The target was a bacterial DUF493 domain-containing protein.

Target sequence: MSDDLLLRLKEKLDEHHSFPCPYTFKFIVPLAKFAEMVELLKGFKFTTRESRTGKYISFTAELHMESSERVISIYRAAASIEGLIAL

Starting nanobody, numbered sequentially along the chain: EVQLVESGGGLVQPGGSLRLSCAASGFDFSLSWMSWVRQAPGKGLEWVATIEGRYDLFDYVDSVKGRFTISRDNAKKSLYLQMNSLRAEDTAVYYCARIYNYRFEIAYRGQGTLVTVSS

Predicted complex (target, then binder):
């Protein structure tokens, strides 16, 4: 996946939102990636839910985002986490 | 339970077209980032296309740009890949995948559908 997609997403976010604003992230990661996900969301409040099988954990964070660039920086950092699902 | 079921593969001549479908269930399809990936005989997985969850923005690997179109129907919970101007090098098993980053996790894909491009 190229940075071009994330740049186009940033443009759409700027069209449809007035920053700063609330923004909700939902991610699902393999349980082995829990610590990496916690570090990515360091300093933010989030809730987690373990999957029925215990193999995956979902993160839900509603954050007050200063800018669309800040939103994109989180998606870009998330791309380094192997097996991550974005919602 | 999460299910992804690919269909629409088959044998086609070079220059032909196929439309692949993927039926999804067990998750919030309309917000999920979805991808097509493929695996040619004896090769690793190759990313083909992604559609992002919020605005249906999309991207393709360079080798299929202008020939393939990713789309979806949220009411039917279905992902599609329209493949035109098919070439022998497009021969592969095609998987629809519920992944943001295609690199490492095949547990989020279906069983695949075989596309064979041969004269």
């Amino acid at each position: 996946m190229s940075d071009d997609l994330l740049l186009r997403l940033k443009e759409k976010l700027d069209e449809h939102h007035s920053f700063p604003c609330p923004y909700t992230f939902k991610f699902i990661v393999p349980l082995a990636k829990f610590a990496e996900m916690v570090e990515l969301l360091k300093g933010f409040k989030f809730t987690t839910r373990e999957s029925r099988t215990g193999k995956y954990i979902s993160f839900t964070a509603e954050l007050h985002m200063e800018s669309s660039e800040r939103v994109i920086s989180i998606y870009r950092a998330a791309a380094s986490i192997e097996g991550l699902i974005a919602l | 339970e999460v299910q992804l079921v690919e269909s629409g593969g088959g044998l086609v001549q070079p220059g032909g077209s196929l439309r692949l479908s993927c039926a999804a269930s067990g998750f919030d399809f309309s917000l999920s980032w979805m991808s097509w990936v493929r695996q040619a005989p004896g090769k690793g997985l190759e990313w083909v296309a992604t559609i992002e969850g919020r605005y249906d923005l999309f991207d393709y690997v360079d080798s299929v740009k202008g020939r393939f179109t990713i789309s979806r129907d949220n009411a039917k919970k279905s992902l599609y890949l329209q493949m035109n101007s098919l070439r022998a090098e497009d021969t592969a098993v095609y998987y629809c995948a519920r992944i943001y980053n295609y690199r490492f996790e095949i547990a989020y894909r279906g069983q695949g559908t075989l596309v064979t491009v041969s004269s």

All structures and outcomes described here came from model predictions, and none was measured in an experiment.

## Candidate 1: F58T, F104Y, E105G

Together, F58T in CDR2 and F104Y and E105G in CDR3 were predicted to be beneficial relative to the starting nanobody. T58 kept the hydrogen bond to the target's R8, which used the backbone and did not require an aromatic ring. F104 had rested against target E82, and tyrosine also reached S80.

E105 had lacked a steady partner, and glycine only grazed target E82. Removing a negative charge near that glutamate may have eased repulsion, but no single replacement could be credited. This candidate became the running best.

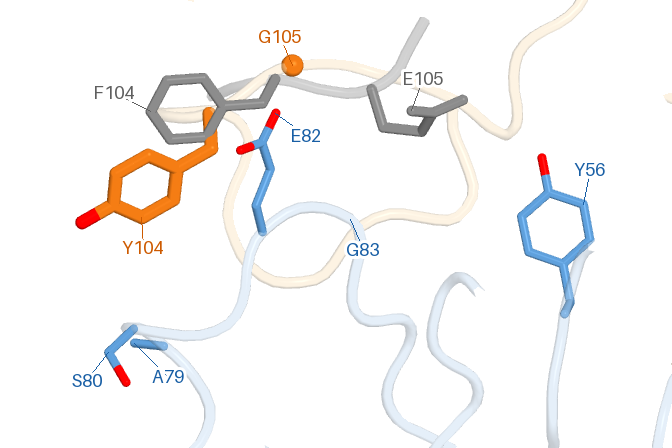
F104Y and E105G near target Y56, A79, S80, E82 and G83, with old side chains in gray, new ones in orange and target residues in blue. These views use one predicted model apiece and draw its polar contacts as dashes; the text follows the consensus of the predictions, so the two can differ.

## Candidate 2: S32G, L57V, Y104G

With S32G in CDR1, L57V in CDR2 and Y104G in CDR3, predicted affinity increased. Position 32 still only brushed the target's A86 and L87. The shorter V57 stayed against the target helix at R8, L9 and K12 but lost L5, while G104 gave up the tyrosine's contacts with target S80 and E82.

The nanobody shifted. Its D59 gained a salt bridge with target R8, its R54 gained a hydrogen bond to the backbone of target L87, and its W33 traded target M1, L9 and Y75 for L5. Smaller side chains may have let the loops settle into a better fit. All three replacements were carried forward.

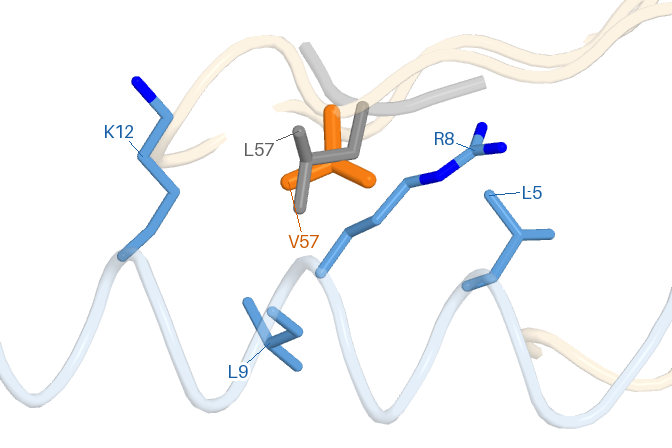
L57V beside target L5, R8, L9 and K12.

## Candidate 3: L31W, Y55A, R103Y

The combination of L31W, Y55A and R103Y, one in each CDR, was predicted to be strongly deleterious. No reliable bound arrangement emerged, leaving only the old contacts as clues. L31 had touched target L87, and R103 target A79. Y55 had nestled among the target's L9, K12, L13 and H16 while hydrogen bonding to H17. Alanine could supply neither that broad surface nor that bond, although the other replacements may also have hurt. The running best stayed in place.

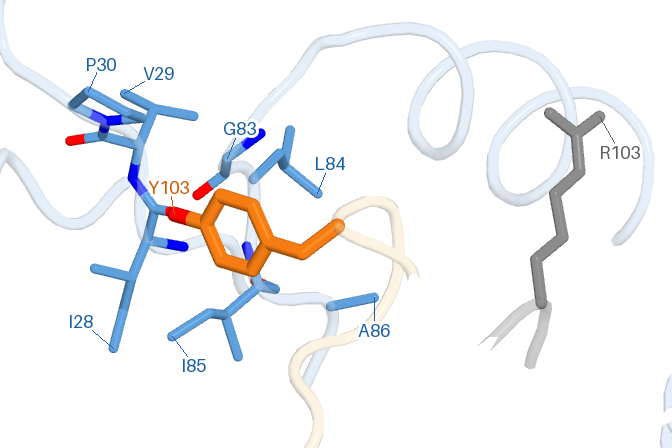
R103Y, overlaid on the earlier design's pose, with target residues including I28, G83, L84 and I85.

## Candidate 4: Y102D

On its own, Y102D in CDR3 was expected to hurt. The tyrosine had bridged two target helices, touching L6 on one and R76 and A79 on the other. Aspartate found no lasting partner, not even that arginine, which suggested that reach and packing surface mattered more here than a complementary charge. The nanobody also shifted, and its L31 and R54 lost their hold on target L87. Y102 was retained.

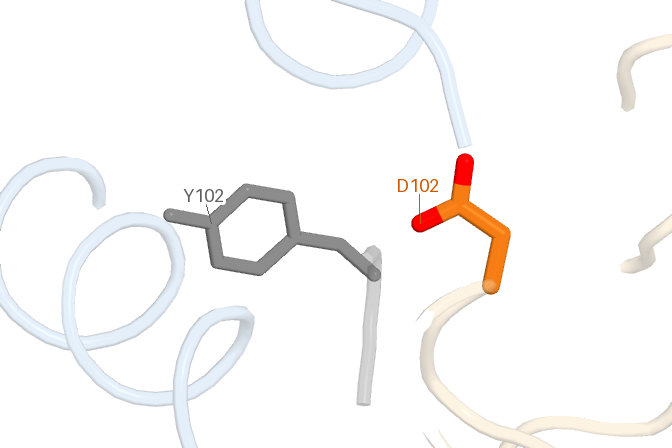
Y102D, with the old binder overlaid on the new pose and no target residue near enough to draw.

## Candidate 5: G32S, Y55E, Y100H

A candidate carrying G32S, Y55E and Y100H was expected to be a much weaker binder. It sat differently on the target, with E55 away from the tyrosine's helical patch and only skimming target R52. Y100 in CDR3 had lain along the target's G83, L84 and I85, with a main-chain hydrogen bond to A86, whereas neither H100 nor S32 held any steady contact. A charged glutamate probably suited the leucine-lined patch poorly, but its effect could not be separated from the others. None of the three was kept.

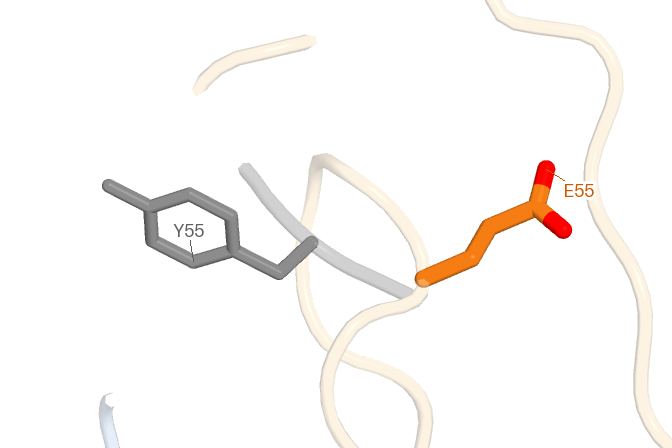
Y55E, with the old binder overlaid on the new pose and no target residue within drawing range.

## Candidate 6: R103M

R103M in CDR3 was predicted to be neutral. Arginine had leaned on the target's A79, and methionine touched it more lightly. With no salt bridge to lose, the positive charge apparently contributed little. The running best kept R103.

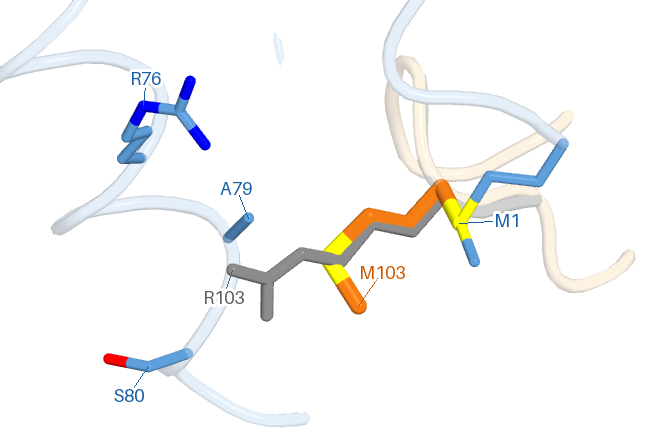
R103M with target M1, R76, A79 and S80.

## Candidate 7: R54H, Y55Q, N101Q

For R54H and Y55Q in CDR2 with N101Q in CDR3, the predicted effect was strongly negative. The nanobody could not be placed with confidence, so its new contacts were unknown. R54 had hydrogen bonded to the target's Y23 and the backbone of T24 and L87, and N101 had sat against target A79. Histidine may have been too short to reproduce the arginine's bonds, while glutamine at 55 lacked a ring to lay against the helix. The candidate was set aside.

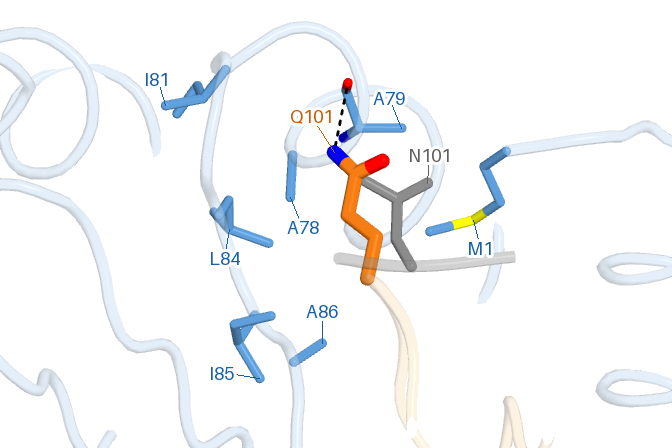
N101Q with target residues including A78, A79, I81 and L84.

## Candidate 8: I99P

Predicted affinity was next compared for I99P in CDR3, and it decreased. Both isoleucine and proline touched the target's M1, so the contacts did not explain the drop. Proline's rigid ring and missing amide hydrogen may have strained the backbone beside the binder's Y100. I99 stayed.

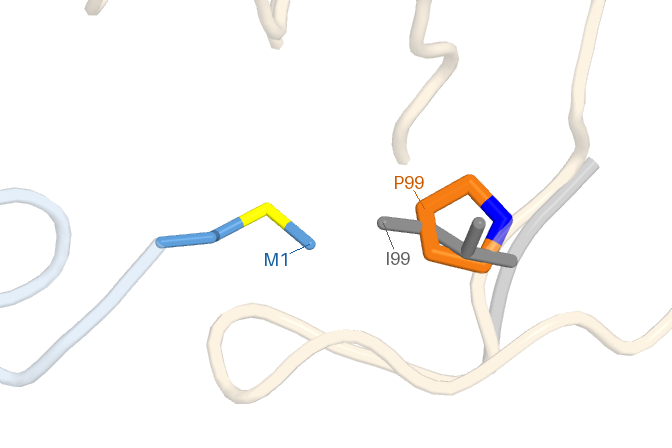
I99P beside target M1.

## Candidate 9: T50Y

T50Y in CDR2 was predicted to be deleterious. The compact threonine had touched the target's M1 and L5, but tyrosine kept only M1, and the binder's V57 lost contact with target L9. The ring may have been too bulky to let CDR2 sit snugly on the helix. The running best was unchanged.

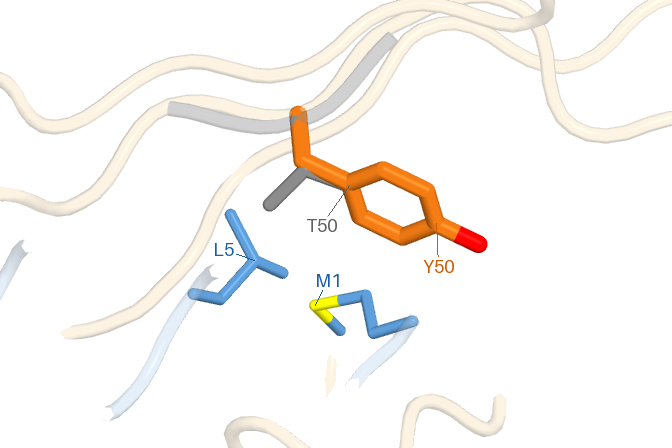
T50Y with target M1 and L5.

## Candidate 10: T58F

T58F, which restored the starting residue, was expected to help. The backbone hydrogen bond to target R8 persisted, and elsewhere the binder's L31 gained contact with target K26. Local contacts offered no explanation, though phenylalanine might have supported the shape of CDR2. The result suggested that candidate 1 had improved despite F58T. This became the running best.

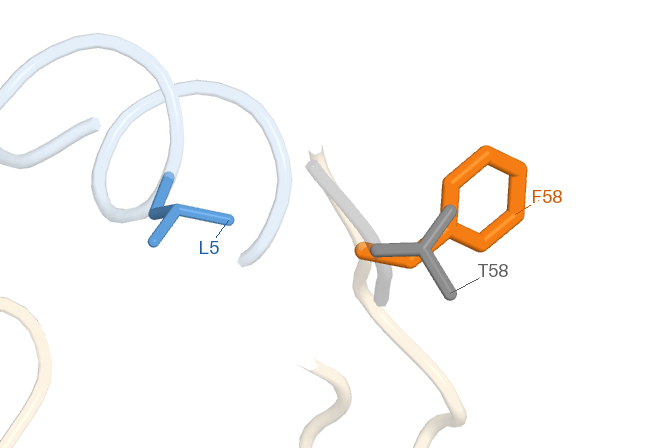
T58F near target L5.

## Candidate 11: L31I, Y100F, G104T

With L31I, Y100F and G104T, predicted affinity fell sharply. I31 lost target K26 and scarcely reached L87. F100 spread over a wider target patch, including M1, Y75, A79 and L84, but lost the main-chain hydrogen bond to A86, which the binder's W33 now made. T104 gained a backbone bond to target G83, while the binder's Y102 let go of target S2 and L6.

The new contacts apparently failed to compensate for those displaced, so broader packing at one position was a poor guide to overall fit. The replacements were dropped.

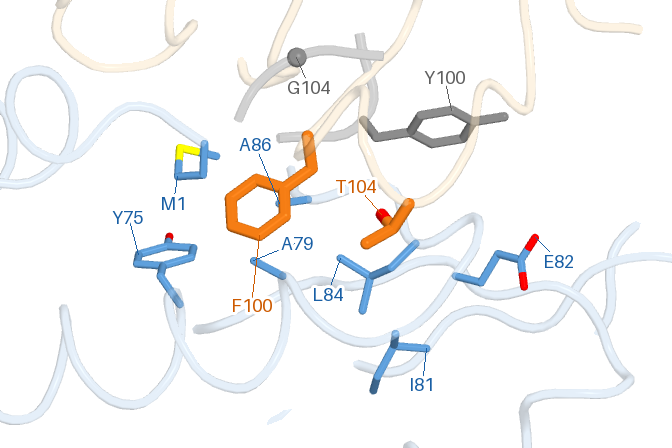
Y100F and G104T with target residues including M1, Y75, A79, L84 and A86.

## Candidate 12: G32S

Made alone, G32S had a strongly negative predicted effect. Serine, like glycine, hardly touched the target's A86 and L87, yet the nanobody shifted. Its W33 gained contacts with target L9, Y75 and A86, but its L31 lost target K26, its Y55 lost target L13, and its Y100 lost target G83.

Glycine probably allowed a close approach or a backbone shape that serine disfavored. This pointed to S32G as an important part of candidate 2's gain, and G32 remained.

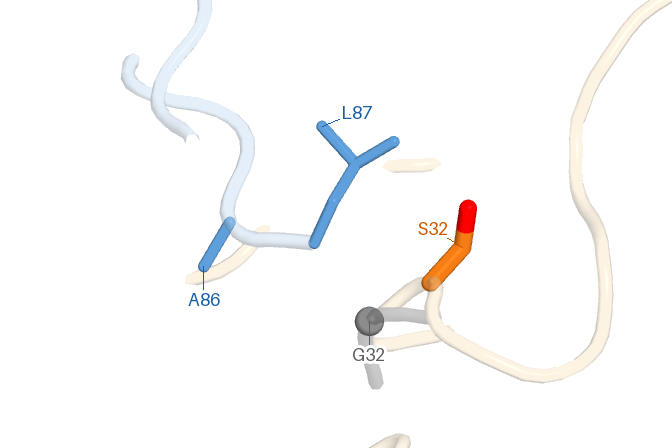
G32S beside target A86 and L87.

## Candidate 13: F58E, D59G, G104Y

F58E, D59G and G104Y were together expected to hurt considerably. E58 preserved the backbone bond to target R8, and Y104 found no stable contact. D59, despite lying near the target's like-charged D4, had packed against L5 and R8 and formed a salt bridge with the latter. Glycine left only a faint touch there, and the binder's K65 now lay near target R8, positive against positive. Losing the salt bridge was a plausible cause, though not an isolated one. The running best held.

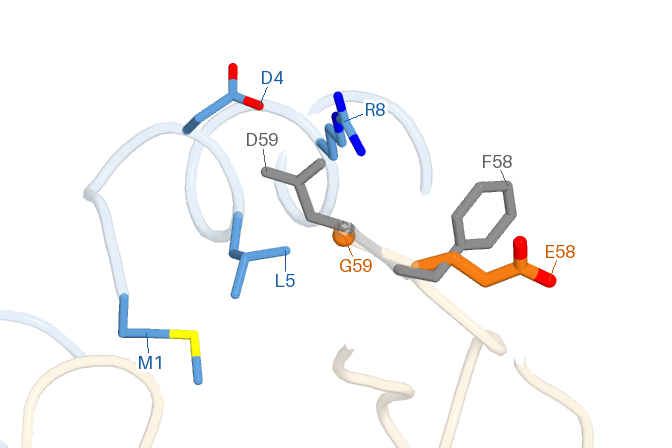
D59G and F58E with target M1, D4, L5 and R8.

## Candidate 14: Y55H, R98S, Y100L

The nanobody with Y55H, R98S and Y100L was expected to be a far weaker binder, and no dependable complex was modelled. R98 in CDR3 had made only glancing contact with the target's I28, I85 and L87. The tyrosines seemed the likelier losses, since Y55 had gripped the target's first helix and Y100 its C-terminal loop, and smaller side chains may have covered those surfaces poorly. Nothing was carried forward.

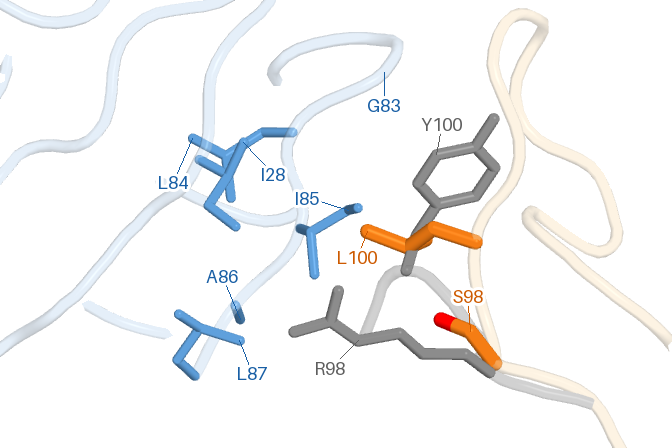
Y100L and R98S, overlaid on the earlier design's pose, with target I28 and G83 through L87.

## Candidate 15: G32V, Y55N, D59Q

Combining G32V, Y55N and D59Q was predicted to be highly deleterious, and it left the binding geometry unresolved. Valine added branching near the target's A86 and L87, asparagine removed the ring from the helical patch, and glutamine erased the charge that had paired with target R8. Any of these could have contributed, and the candidate was not adopted.

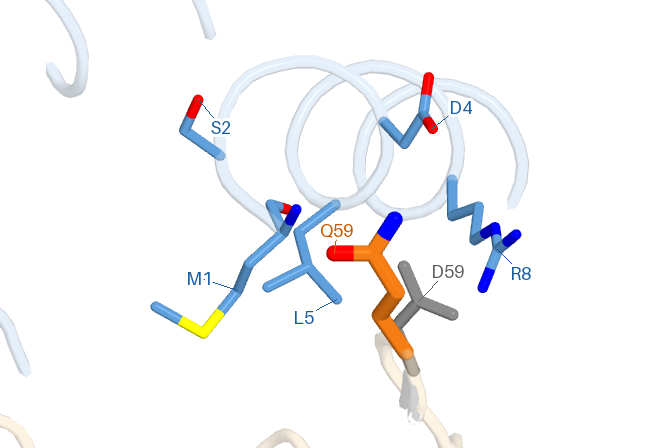
D59Q, overlaid on the earlier design's pose, with target M1, S2, D4, L5 and R8.

## Candidate 16: G32R

G32R brought a large decrease in predicted affinity. Arginine packed against the target's L87, which glycine had only grazed, but the binder's neighboring L31 lost both target K26 and L87. The long side chain seemed to take its neighbor's place. As with serine, the result suggested that this position worked best with no side chain, and glycine was kept.

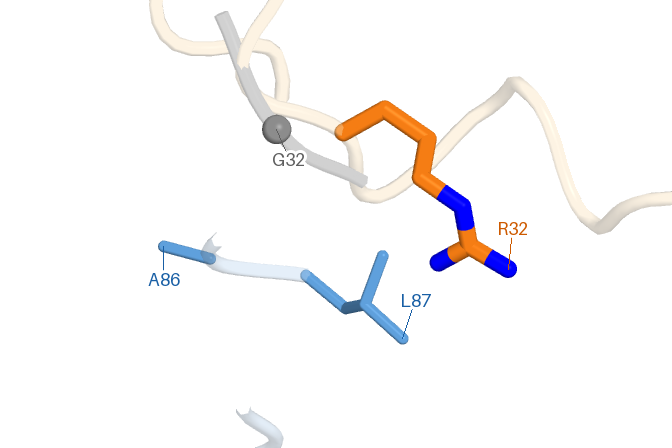
G32R beside target A86 and L87.

## What the predictions favored

Candidate 10 was the best overall and was expected to be a much stronger binder than the start, from which it differed by S32G, L57V, F104G and E105G.

Final sequence: EVQLVESGGGLVQPGGSLRLSCAASGFDFSLGWMSWVRQAPGKGLEWVATIEGRYDVFDYVDSVKGRFTISRDNAKKSLYLQMNSLRAEDTAVYYCARIYNYRGGIAYRGQGTLVTVSS

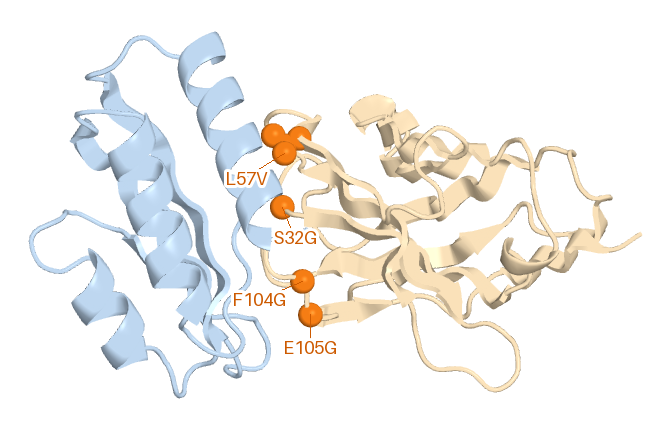
The final complex, with the target in pale blue, the binder in pale orange and side chains that differ from the start as orange spheres.

Along the target's first helix, the predictions favored a CDR2 with a hydrogen-bonding aromatic at Y55, a compact hydrophobic residue at V57, and an acid at D59 facing target R8. The long donor R54 reached the target's Y23 and the backbone of T24 and L87. The binder's Y100 lined the target's C-terminal loop, its L31 covered target K26 and L87, and its W33 and W47 met target L5 and M1. These preferences rested on modelled contacts and, except for the unchanged tryptophans, on grouped replacements.

Single replacements gave firmer guidance, favoring glycine at binder position 32, phenylalanine over threonine at 58, and a helix-bridging tyrosine at 102, while 103 accepted arginine or methionine. The predictions disfavored added side chains at 32, a bulky ring at 50, proline at 99 and aspartate at 102, along with every tested combination that replaced R54, Y55, D59 or Y100.